# Shaping a helical minibinder against AcuB

A tryptophan, with its broad indole ring, is the landmark of this site on a putative bacterial acetoin utilization protein, AcuB. Around it lie leucines, a tyrosine and several charged side chains, mostly on helices. The binder is a 73-residue helical miniprotein. Every structure and binding effect described here is computed, and none has been measured.

Target sequence, possibly a single domain: MELSIADIMVTRVVTVEMDDRLQLVKEIFDQASFHHLPVVDEDGTLSGMLSERDLLRAISPHIGAIGETNRDQETLLKRVHQVMTREPVTIAPHKSLDDASLLMLEYSIGSLPVLEDGKLVGIITWKDLLRAYSHLGRRP

Starting binder: MMSAEEARRHGMRIIARLMVRVGATDEEEMEEEIREAMEAFRALDRRNGLPPIESSEEFRRFIREERERLRRR

Computed backbone of the complex, before any changes:
């Protein structure tokens, strides 16, 4: 039996919208164990992807540090659409783990939003693939 | 049908390639990712009734091979 993306993807996906400010994104990443956020519109259509690295490149490195200024804080006012990756590489839920790994390798990316009919239905990361491979020999 | 050892090796190679391409570049963080990956491989061994793999040498070899491959490009 071959595992599909639907079998292992994370379906409770935290998302943001294009007009959200980076302050919200920072608050999410500060409390989360994940490092990427799909950007969706109100009907669940994927508009982009934003990584924690994208956030850190966009905001002042002085935020939260001694010497932080009002200008440093103003970098948090930028909006998601100003920094997000548009047209991210995606995968369908019926695809295999090998399909996901090949896409990640080909594009040098660590995460794939999972789309069905243009709607975000999940996300899969290279660490999810690691966990899936560690479970392939498992018996019921 | 893939044997338990073949499944582990298949996974090790894929994860090594992904780690080189999309994993951490800081040496300390890379060592933590290697440690995490090796624990997952050991967990697979235990679930399959195998002695847990102890050495990271094969995994690190796959990592070095992928780095060498990318350097030639």
């Amino acid at each position: 039996m071959e595992l599909s993306i639907a079998d292992i993807m994370v379906t409770r996906v935290v998302t943001v919208e294009m007009d959200d400010r980076l302050q919200l994104v920072k608050e999410i990443f500060d409390q989360a164990s994940f490092h990427h956020l799909p950007v969706v519109d109100e009907d669940g259509t994927l508009s982009g992807m934003l990584s924690e690295r994208d956030l850190l490149r966009a905001i002042s490195p002085h935020i939260g540090a001694i010497g932080e200024t009002n200008r440093d804080q103003e970098t948090l006012l930028k909006r998601v659409h100003q920094v997000m990756t548009r047209e991210p590489v995606t995968i369908a839920p019926h695809k295999s783990l090998d399909d996901a790994s090949l896409l990640m390798l080909e594009y040098s990316i660590g995460s794939l939003p999972v789309l069905e009919d243009g709607k975000l239905v999940g996300i899969i990361t290279w660490k999810d693939l690691l966990r899936a491979y560690s479970h392939l020999g498992r018996r019921p | 049908m893939m044997s338990a050892e073949e499944a582990r090796r298949h996974g090790m190679r894929i994860i090594a390639r992904l780690m080189v391409r999309v994993g951490a570049t800081d040496e300390e963080e890379m060592e933590e990712e290697i440690r995490e990956a090796m624990e997952a491989f050991r967990a697979l061994d235990r679930r399959n009734g195998l002695p847990p793999i102890e050495s990271s040498e094969e995994f690190r070899r796959f990592i070095r091979e992928e780095r060498e491959r990318l350097r030639r490009r």

Binder helix 1 lies across the target's M104, L105 and that tryptophan, W126, while helix 2 follows the target helix from W126 to H135. Each variant is made from, and compared with, the best design so far, called the incumbent. Swaps are always in the binder.

## Around the target's L130, W126 and L105

A37→F, in helix 2, sharply decreases predicted affinity. The alanine rests against the target's L130, and with phenylalanine there is no reliable model of the complex. A methyl group suits a place where helices approach closely, so the ring probably lacks room.

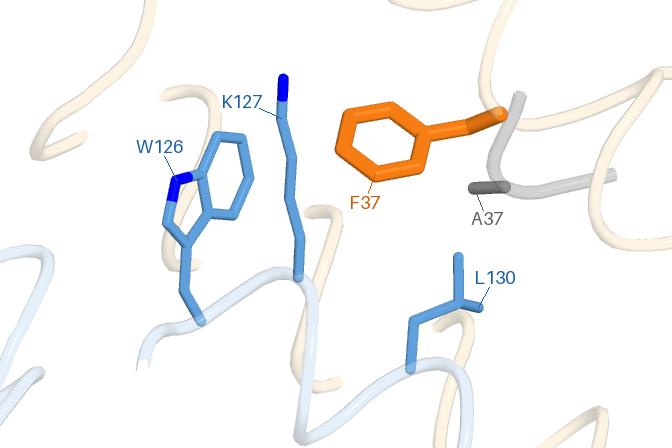
A37→F near the target's W126, K127 and L130, with the old side chain gray, the new one orange and target residues blue. Here and below, any dashes link polar atoms that lie close in one sampled model; the description keeps to bonds found in a majority of the models.

With V22→E in helix 1, predicted affinity decreases. Valine nestles against the target's S108–G110 loop and W126. Glutamate keeps the W126 contact and hydrogen-bonds to the target's H36, but leaves the loop. The binder shifts, and its I15 loses the target's L130. The new bond apparently cannot repay the loss of a compact nonpolar fit.

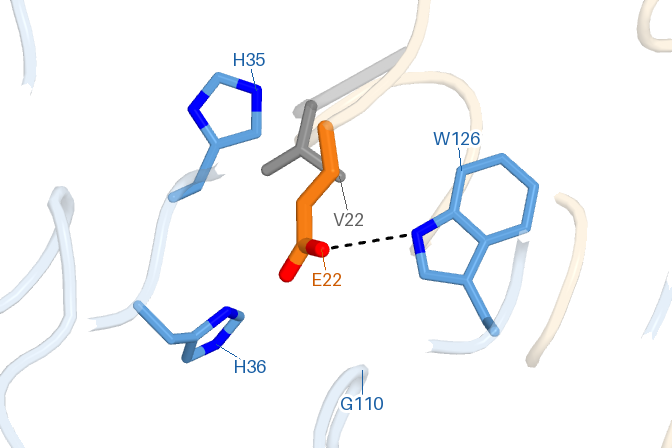
V22→E with the target's H35, H36, G110 and W126, the old binder overlaid on the new pose.

R21→M, next door, brings a large decrease in predicted affinity. Arginine both lies against the target's L105 and hydrogen-bonds to its backbone. Methionine can imitate the greasy stem but cannot donate that bond, which may be why no dependable pose emerges.

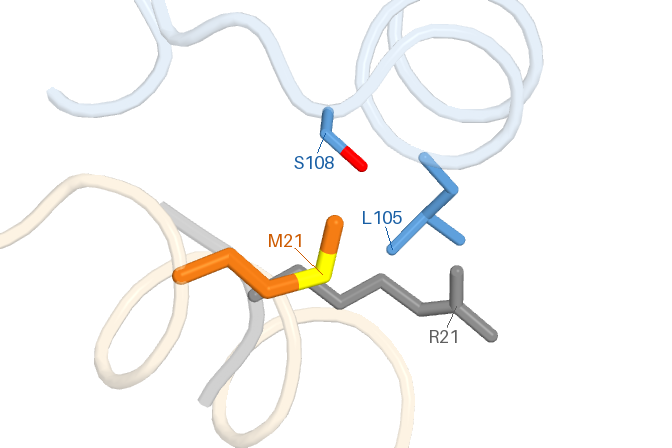
R21→M beside the target's L105 and S108.

## Helix 2 along the target's K127 to G137

Predicted affinity decreases with E36→K. The glutamate forms a salt bridge with the target's K127, whereas the lysine variant cannot be placed with confidence. With the target's R131 also nearby, the likely problem is one positive charge facing others.

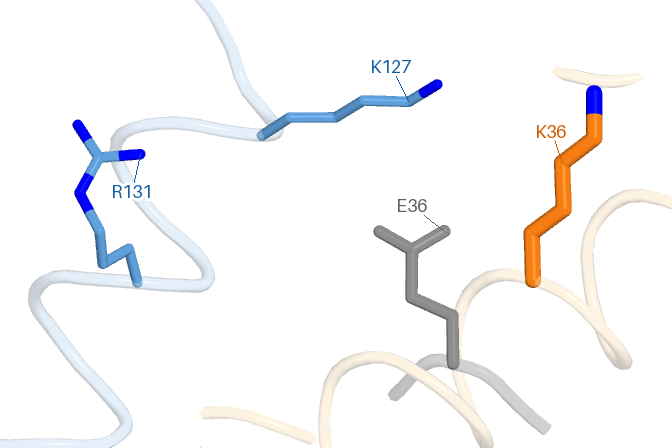
E36→K near the target's K127 and R131.

R47→L, farther along helix 2, also decreases predicted affinity. Arginine hydrogen-bonds to the target's H135, while leucine settles against L136 and G137. The binder moves, and its F41 loses the target's L130. Nonpolar contact at this edge seems a poor substitute for a long hydrogen-bond donor.

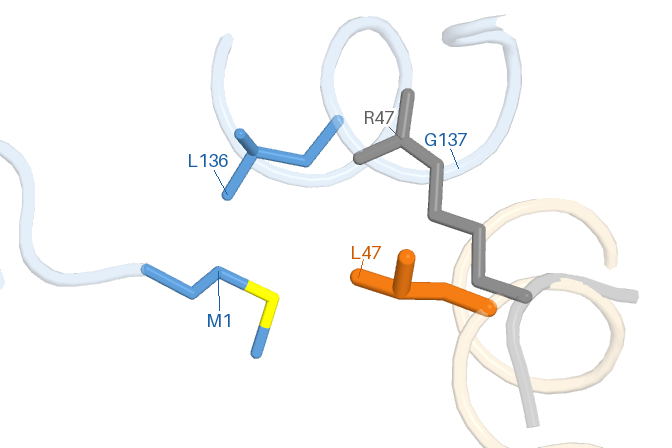
R47→L with the target's M1, L136 and G137, the old binder overlaid on the new pose.

## Helix 1 and its neighbors

Combining G11→N and L18→F in helix 1 with A37→T in helix 2 decreases predicted affinity steeply. Beforehand, G11 grazes the target's Y133, L18 fits among M104, L105 and W126, and A37 meets L130. The variant has no trustworthy pose. All three side chains grow, so crowding is plausible, but no single swap can be blamed.

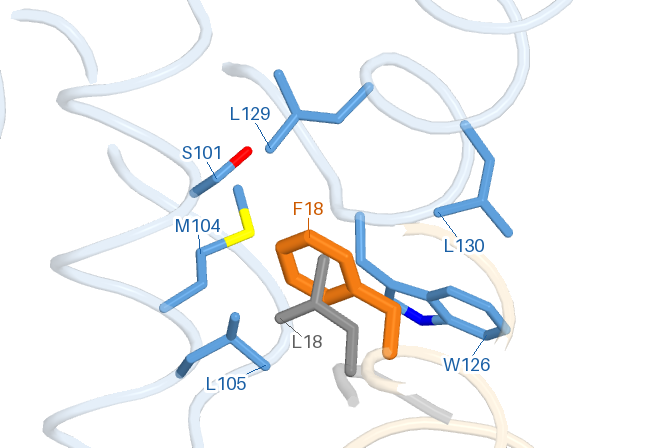
L18→F among the target's S101, M104, L105, W126, L129 and L130.

For I14→M and R17→I in helix 1, together with R47→D in helix 2, predicted affinity decreases. Residue 14 trades the target's Y133 for L105, residue 17 lets go of L105, and the short aspartate loses arginine's bond to H135. The binder's G23 backbone gains a hydrogen bond to the target's R53, apparently too little to compensate.

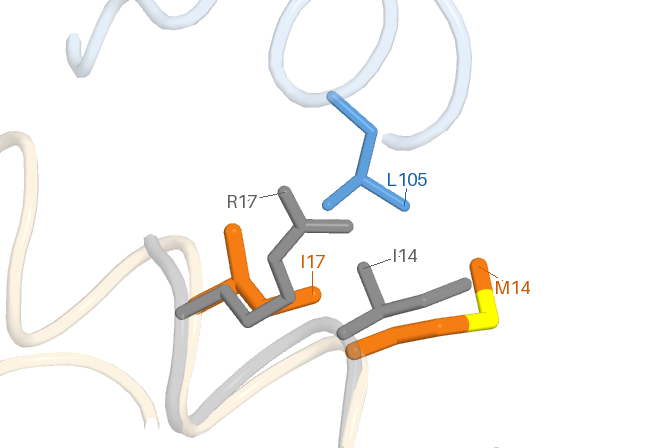
I14→M and R17→I near the target's L105, the old binder overlaid on the new pose.

A7→E, early in helix 1, increases predicted affinity and gives a new incumbent. Alanine has no consistent target contact, and glutamate only brushes the target's G137. The contacts do not explain the gain.

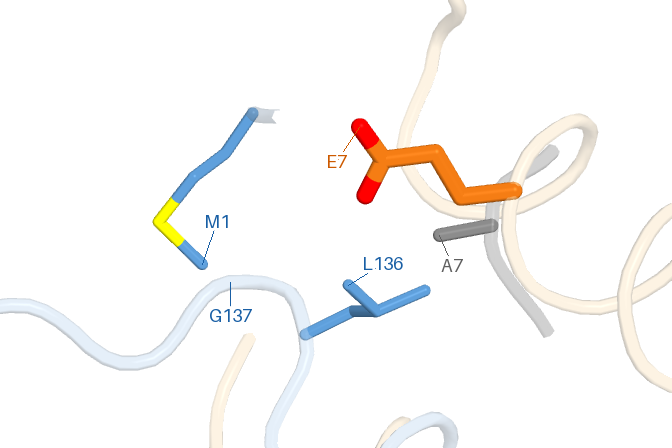
A7→E near the target's M1, L136 and G137.

L18→M in helix 1, with A37→M and A43→Q in helix 2, produces a large decrease in predicted affinity. The original residues meet the target's M104/L105/W126 patch, L130 and, faintly, S134, respectively. No credible complex is modelled afterward. Enlarging residue 37 is again a suspect, although losing leucine's branched shape could matter too.

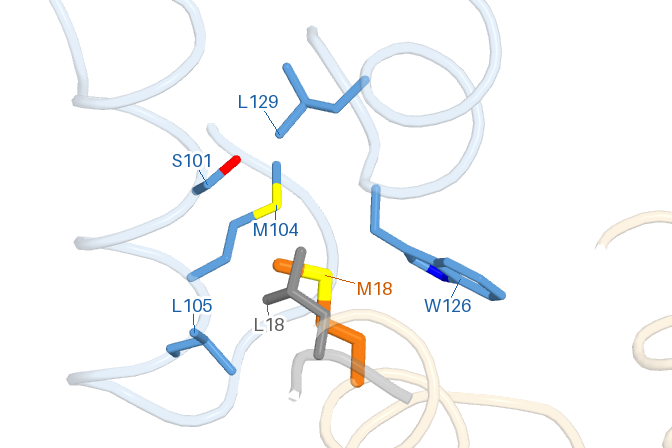
L18→M among the target's S101, M104, L105, W126 and L129.

R21→W greatly decreases predicted affinity. Arginine's hold on the target's L105 gives way to an uncertain pose. Tryptophan has an NH donor, but in a rigid, bulky ring. Taken with the methionine result, this suggests the position needs flexible reach and a polar tip together.

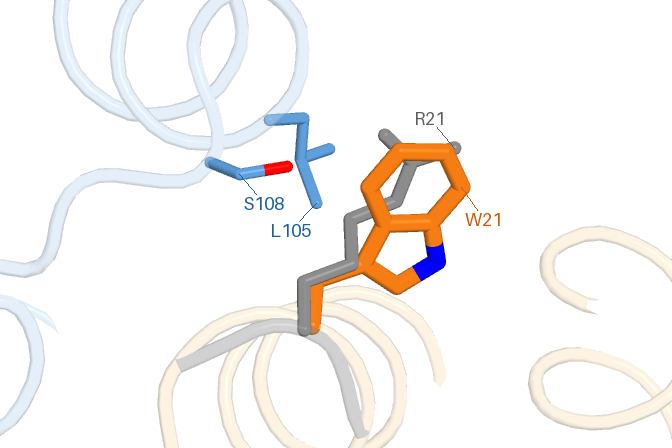
R21→W beside the target's L105 and S108, the variant overlaid on the earlier design's pose.

Predicted affinity decreases heavily with V22→D. Aspartate hydrogen-bonds to the target's H36 and S111 and still touches G110 and W126, but gives up S108 and I109. As the binder repositions, its L18 loses the target's L105 and its R21 loses the backbone bond there. Both acids tried at 22 thus find polar partners, seemingly at the expense of the wider fit.

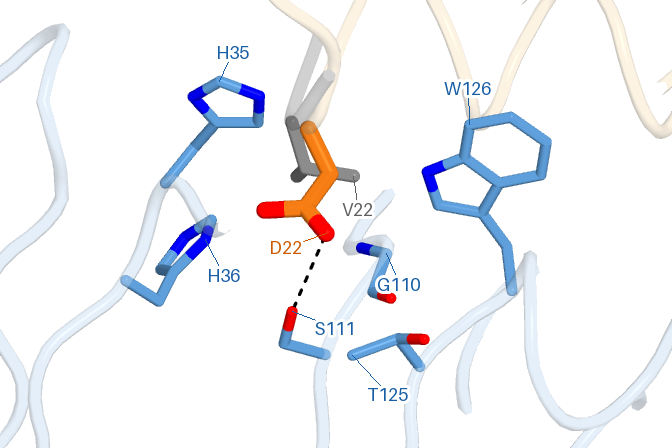
V22→D with the target's H35, H36, G110, S111, T125 and W126, the old binder overlaid on the new pose.

## The faces toward the target's Y133 and L130

G11→K in helix 1 increases predicted affinity, and this variant takes over as incumbent. Where glycine only skims the target's Y133, lysine lays its hydrocarbon stem against it. The binder's R21 also gains a hydrogen bond to the target's S108, and R47 reaches G137. Better coverage of the tyrosine probably helps, as may lysine's greater preference for helices.

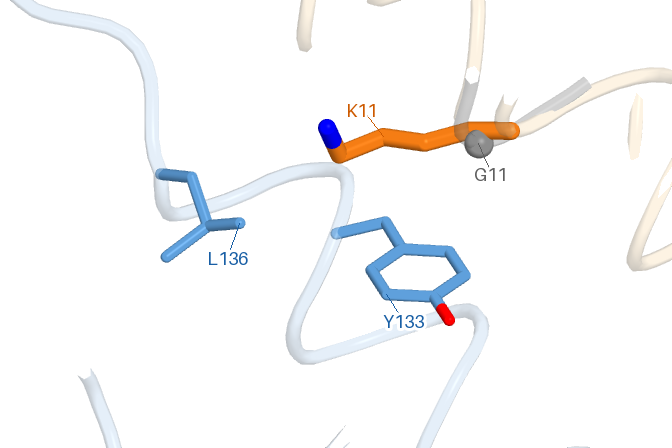
G11→K beside the target's Y133 and L136.

With R17→Q, L44→M and F59→L, one in each binder helix, predicted affinity increases, and all three are carried forward. Residue 17 loosens its contact with the target's L105, residue 44 stays in light contact around Y133 and S134, and residue 59 has no lasting target contact either way. Elsewhere, the binder's E36 gains contact with the target's L130 and a salt bridge to R131, while R21 loses its bond to S108. The benefit may be indirect and cannot be assigned to one swap.

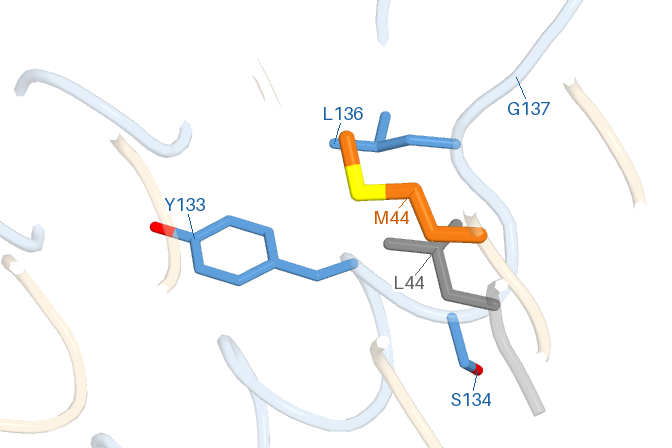
L44→M near the target's Y133, S134, L136 and G137.

F41→A in helix 2 causes a large decrease in predicted affinity. Phenylalanine covers part of the target's L130, which alanine cannot reach. Removing the ring probably leaves a hydrophobic gap and may also weaken the binder's own core.

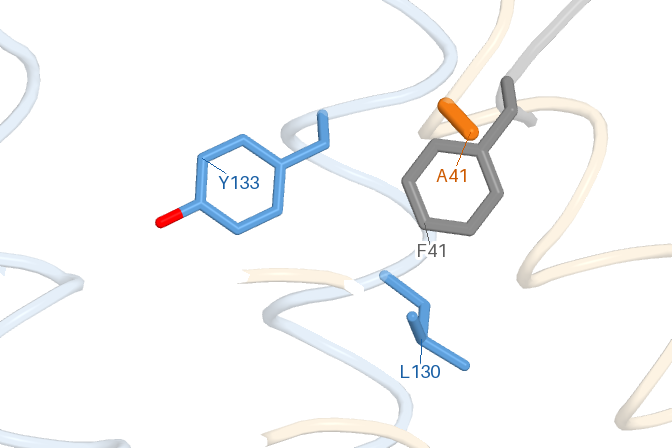
F41→A near the target's L130 and Y133.

K11→E and I15→M in helix 1, plus A43→I in helix 2, decrease predicted affinity sharply. In the current incumbent, K11 forms a salt bridge with the target's D98. Glutamate puts a negative charge beside that acid, although it hydrogen-bonds to Y133. Methionine at 15 keeps the target's L130 and Y133 but loses W126, and residue 43 stays against S134. The binder's E36 and F41 also lose the target's L130. Repulsion and poorer packing could both contribute.

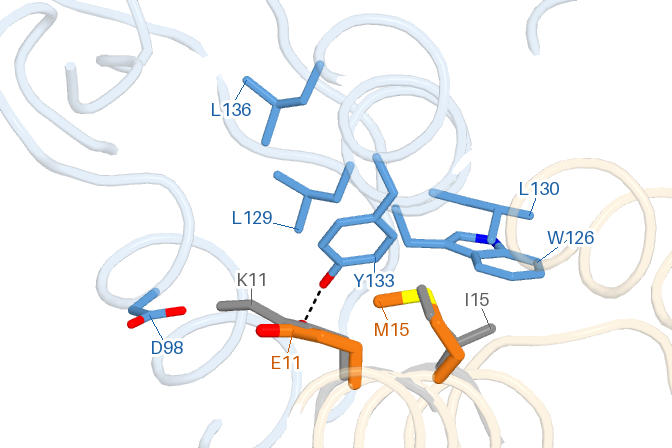
K11→E and I15→M with the target's D98, W126, L129, L130, Y133 and L136.

Predicted affinity decreases greatly when V22→A in helix 1 joins A37→F and A40→M in helix 2. Valine's contacts with the target's loop and W126, and those of both alanines with L130, give way to an unreliable pose. A37→F was very costly alone in an earlier background, so this says little about the other two swaps.

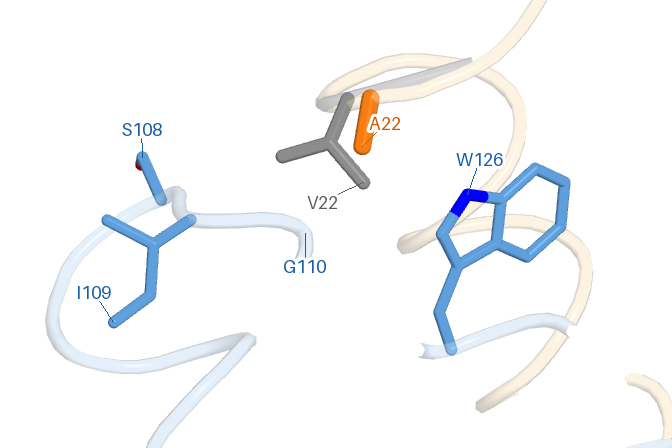
V22→A beside the target's S108, I109, G110 and W126.

K11→I in helix 1, with E33→N and R47→D in helix 2, decreases predicted affinity. Isoleucine keeps the target's Y133 but cannot pair with D98. Asparagine stays on W126 and replaces the salt bridge to K127 with a hydrogen bond. Aspartate lacks arginine's bond to the target's S134 backbone and makes only glancing contacts. Each swap gives up a favorable polar pairing, so the cost may be shared.

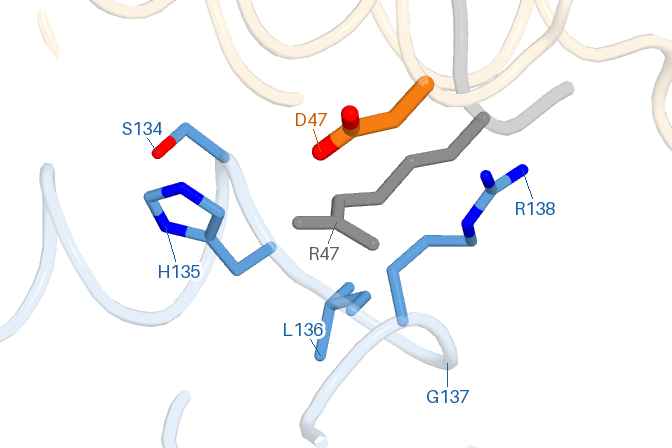
R47→D near the target's S134, H135, L136, G137 and R138.

A40→I in helix 2 leaves predicted affinity essentially unchanged, and the incumbent stays. Isoleucine keeps alanine's contact with the target's L130 and adds R131, Y133 and S134, while the binder's E36 loses L130. There appears to be room here, but more contact brings no clear benefit.

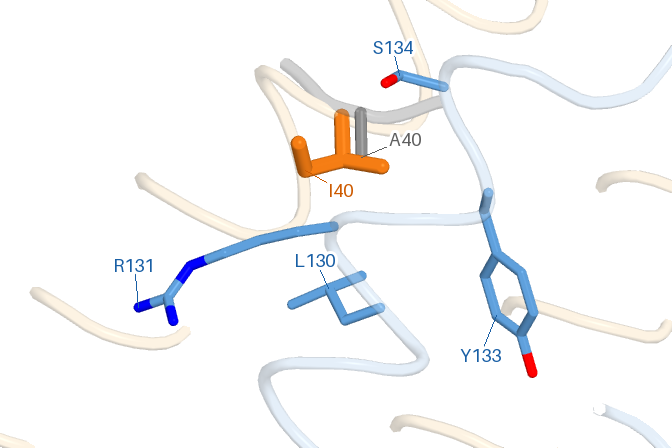
A40→I among the target's L130, R131, Y133 and S134.

## The whole interface

The best design carries A7→E, G11→K, R17→Q, L44→M and F59→L. Its predicted affinity is far higher than that of the starting binder, and its interface is modelled with confidence.

Final binder: MMSAEEERRHKMRIIAQLMVRVGATDEEEMEEEIREAMEAFRAMDRRNGLPPIESSEELRRFIREERERLRRR

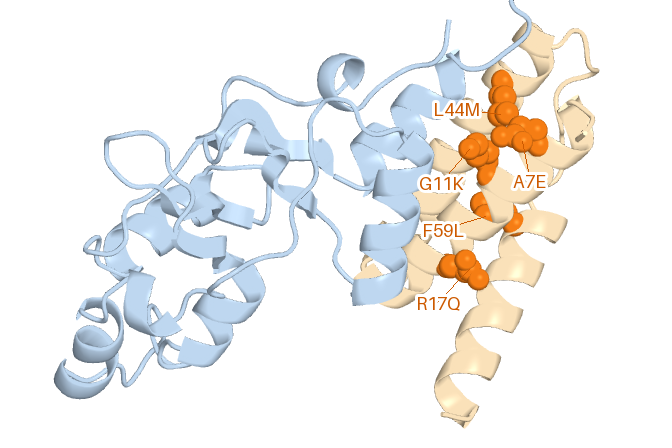
The final complex, with the target pale blue, the binder pale orange and side chains that differ from the start as orange spheres.

The predictions favor a closely fitted nonpolar center over the target's L105, W126 and L130. On the binder, that means a compact hydrophobe at 22, a small residue at 37 and a large hydrophobe at 41, while 40 accepts alanine or isoleucine. I15, L18 and M19 complete this surface, though none was changed on its own.

Around that center, the models prefer long polar side chains matched to the target. Binder K11 covers Y133 and pairs with D98, R21 reaches the L105 backbone, and R47 reaches the helix end at S134 and H135. Binder E33 and E36 face the target's K127 and R131. Glutamate at 7 is also favored, for unclear reasons.

The swaps the predictions argue against are an acid at 22, a bulky ring at 37, a positive charge at 36, alanine at 41, and hydrophobic replacements for the arginines at 21 and 47. Acids at 11 and 47 also look unfavorable, though they were tried only alongside other swaps.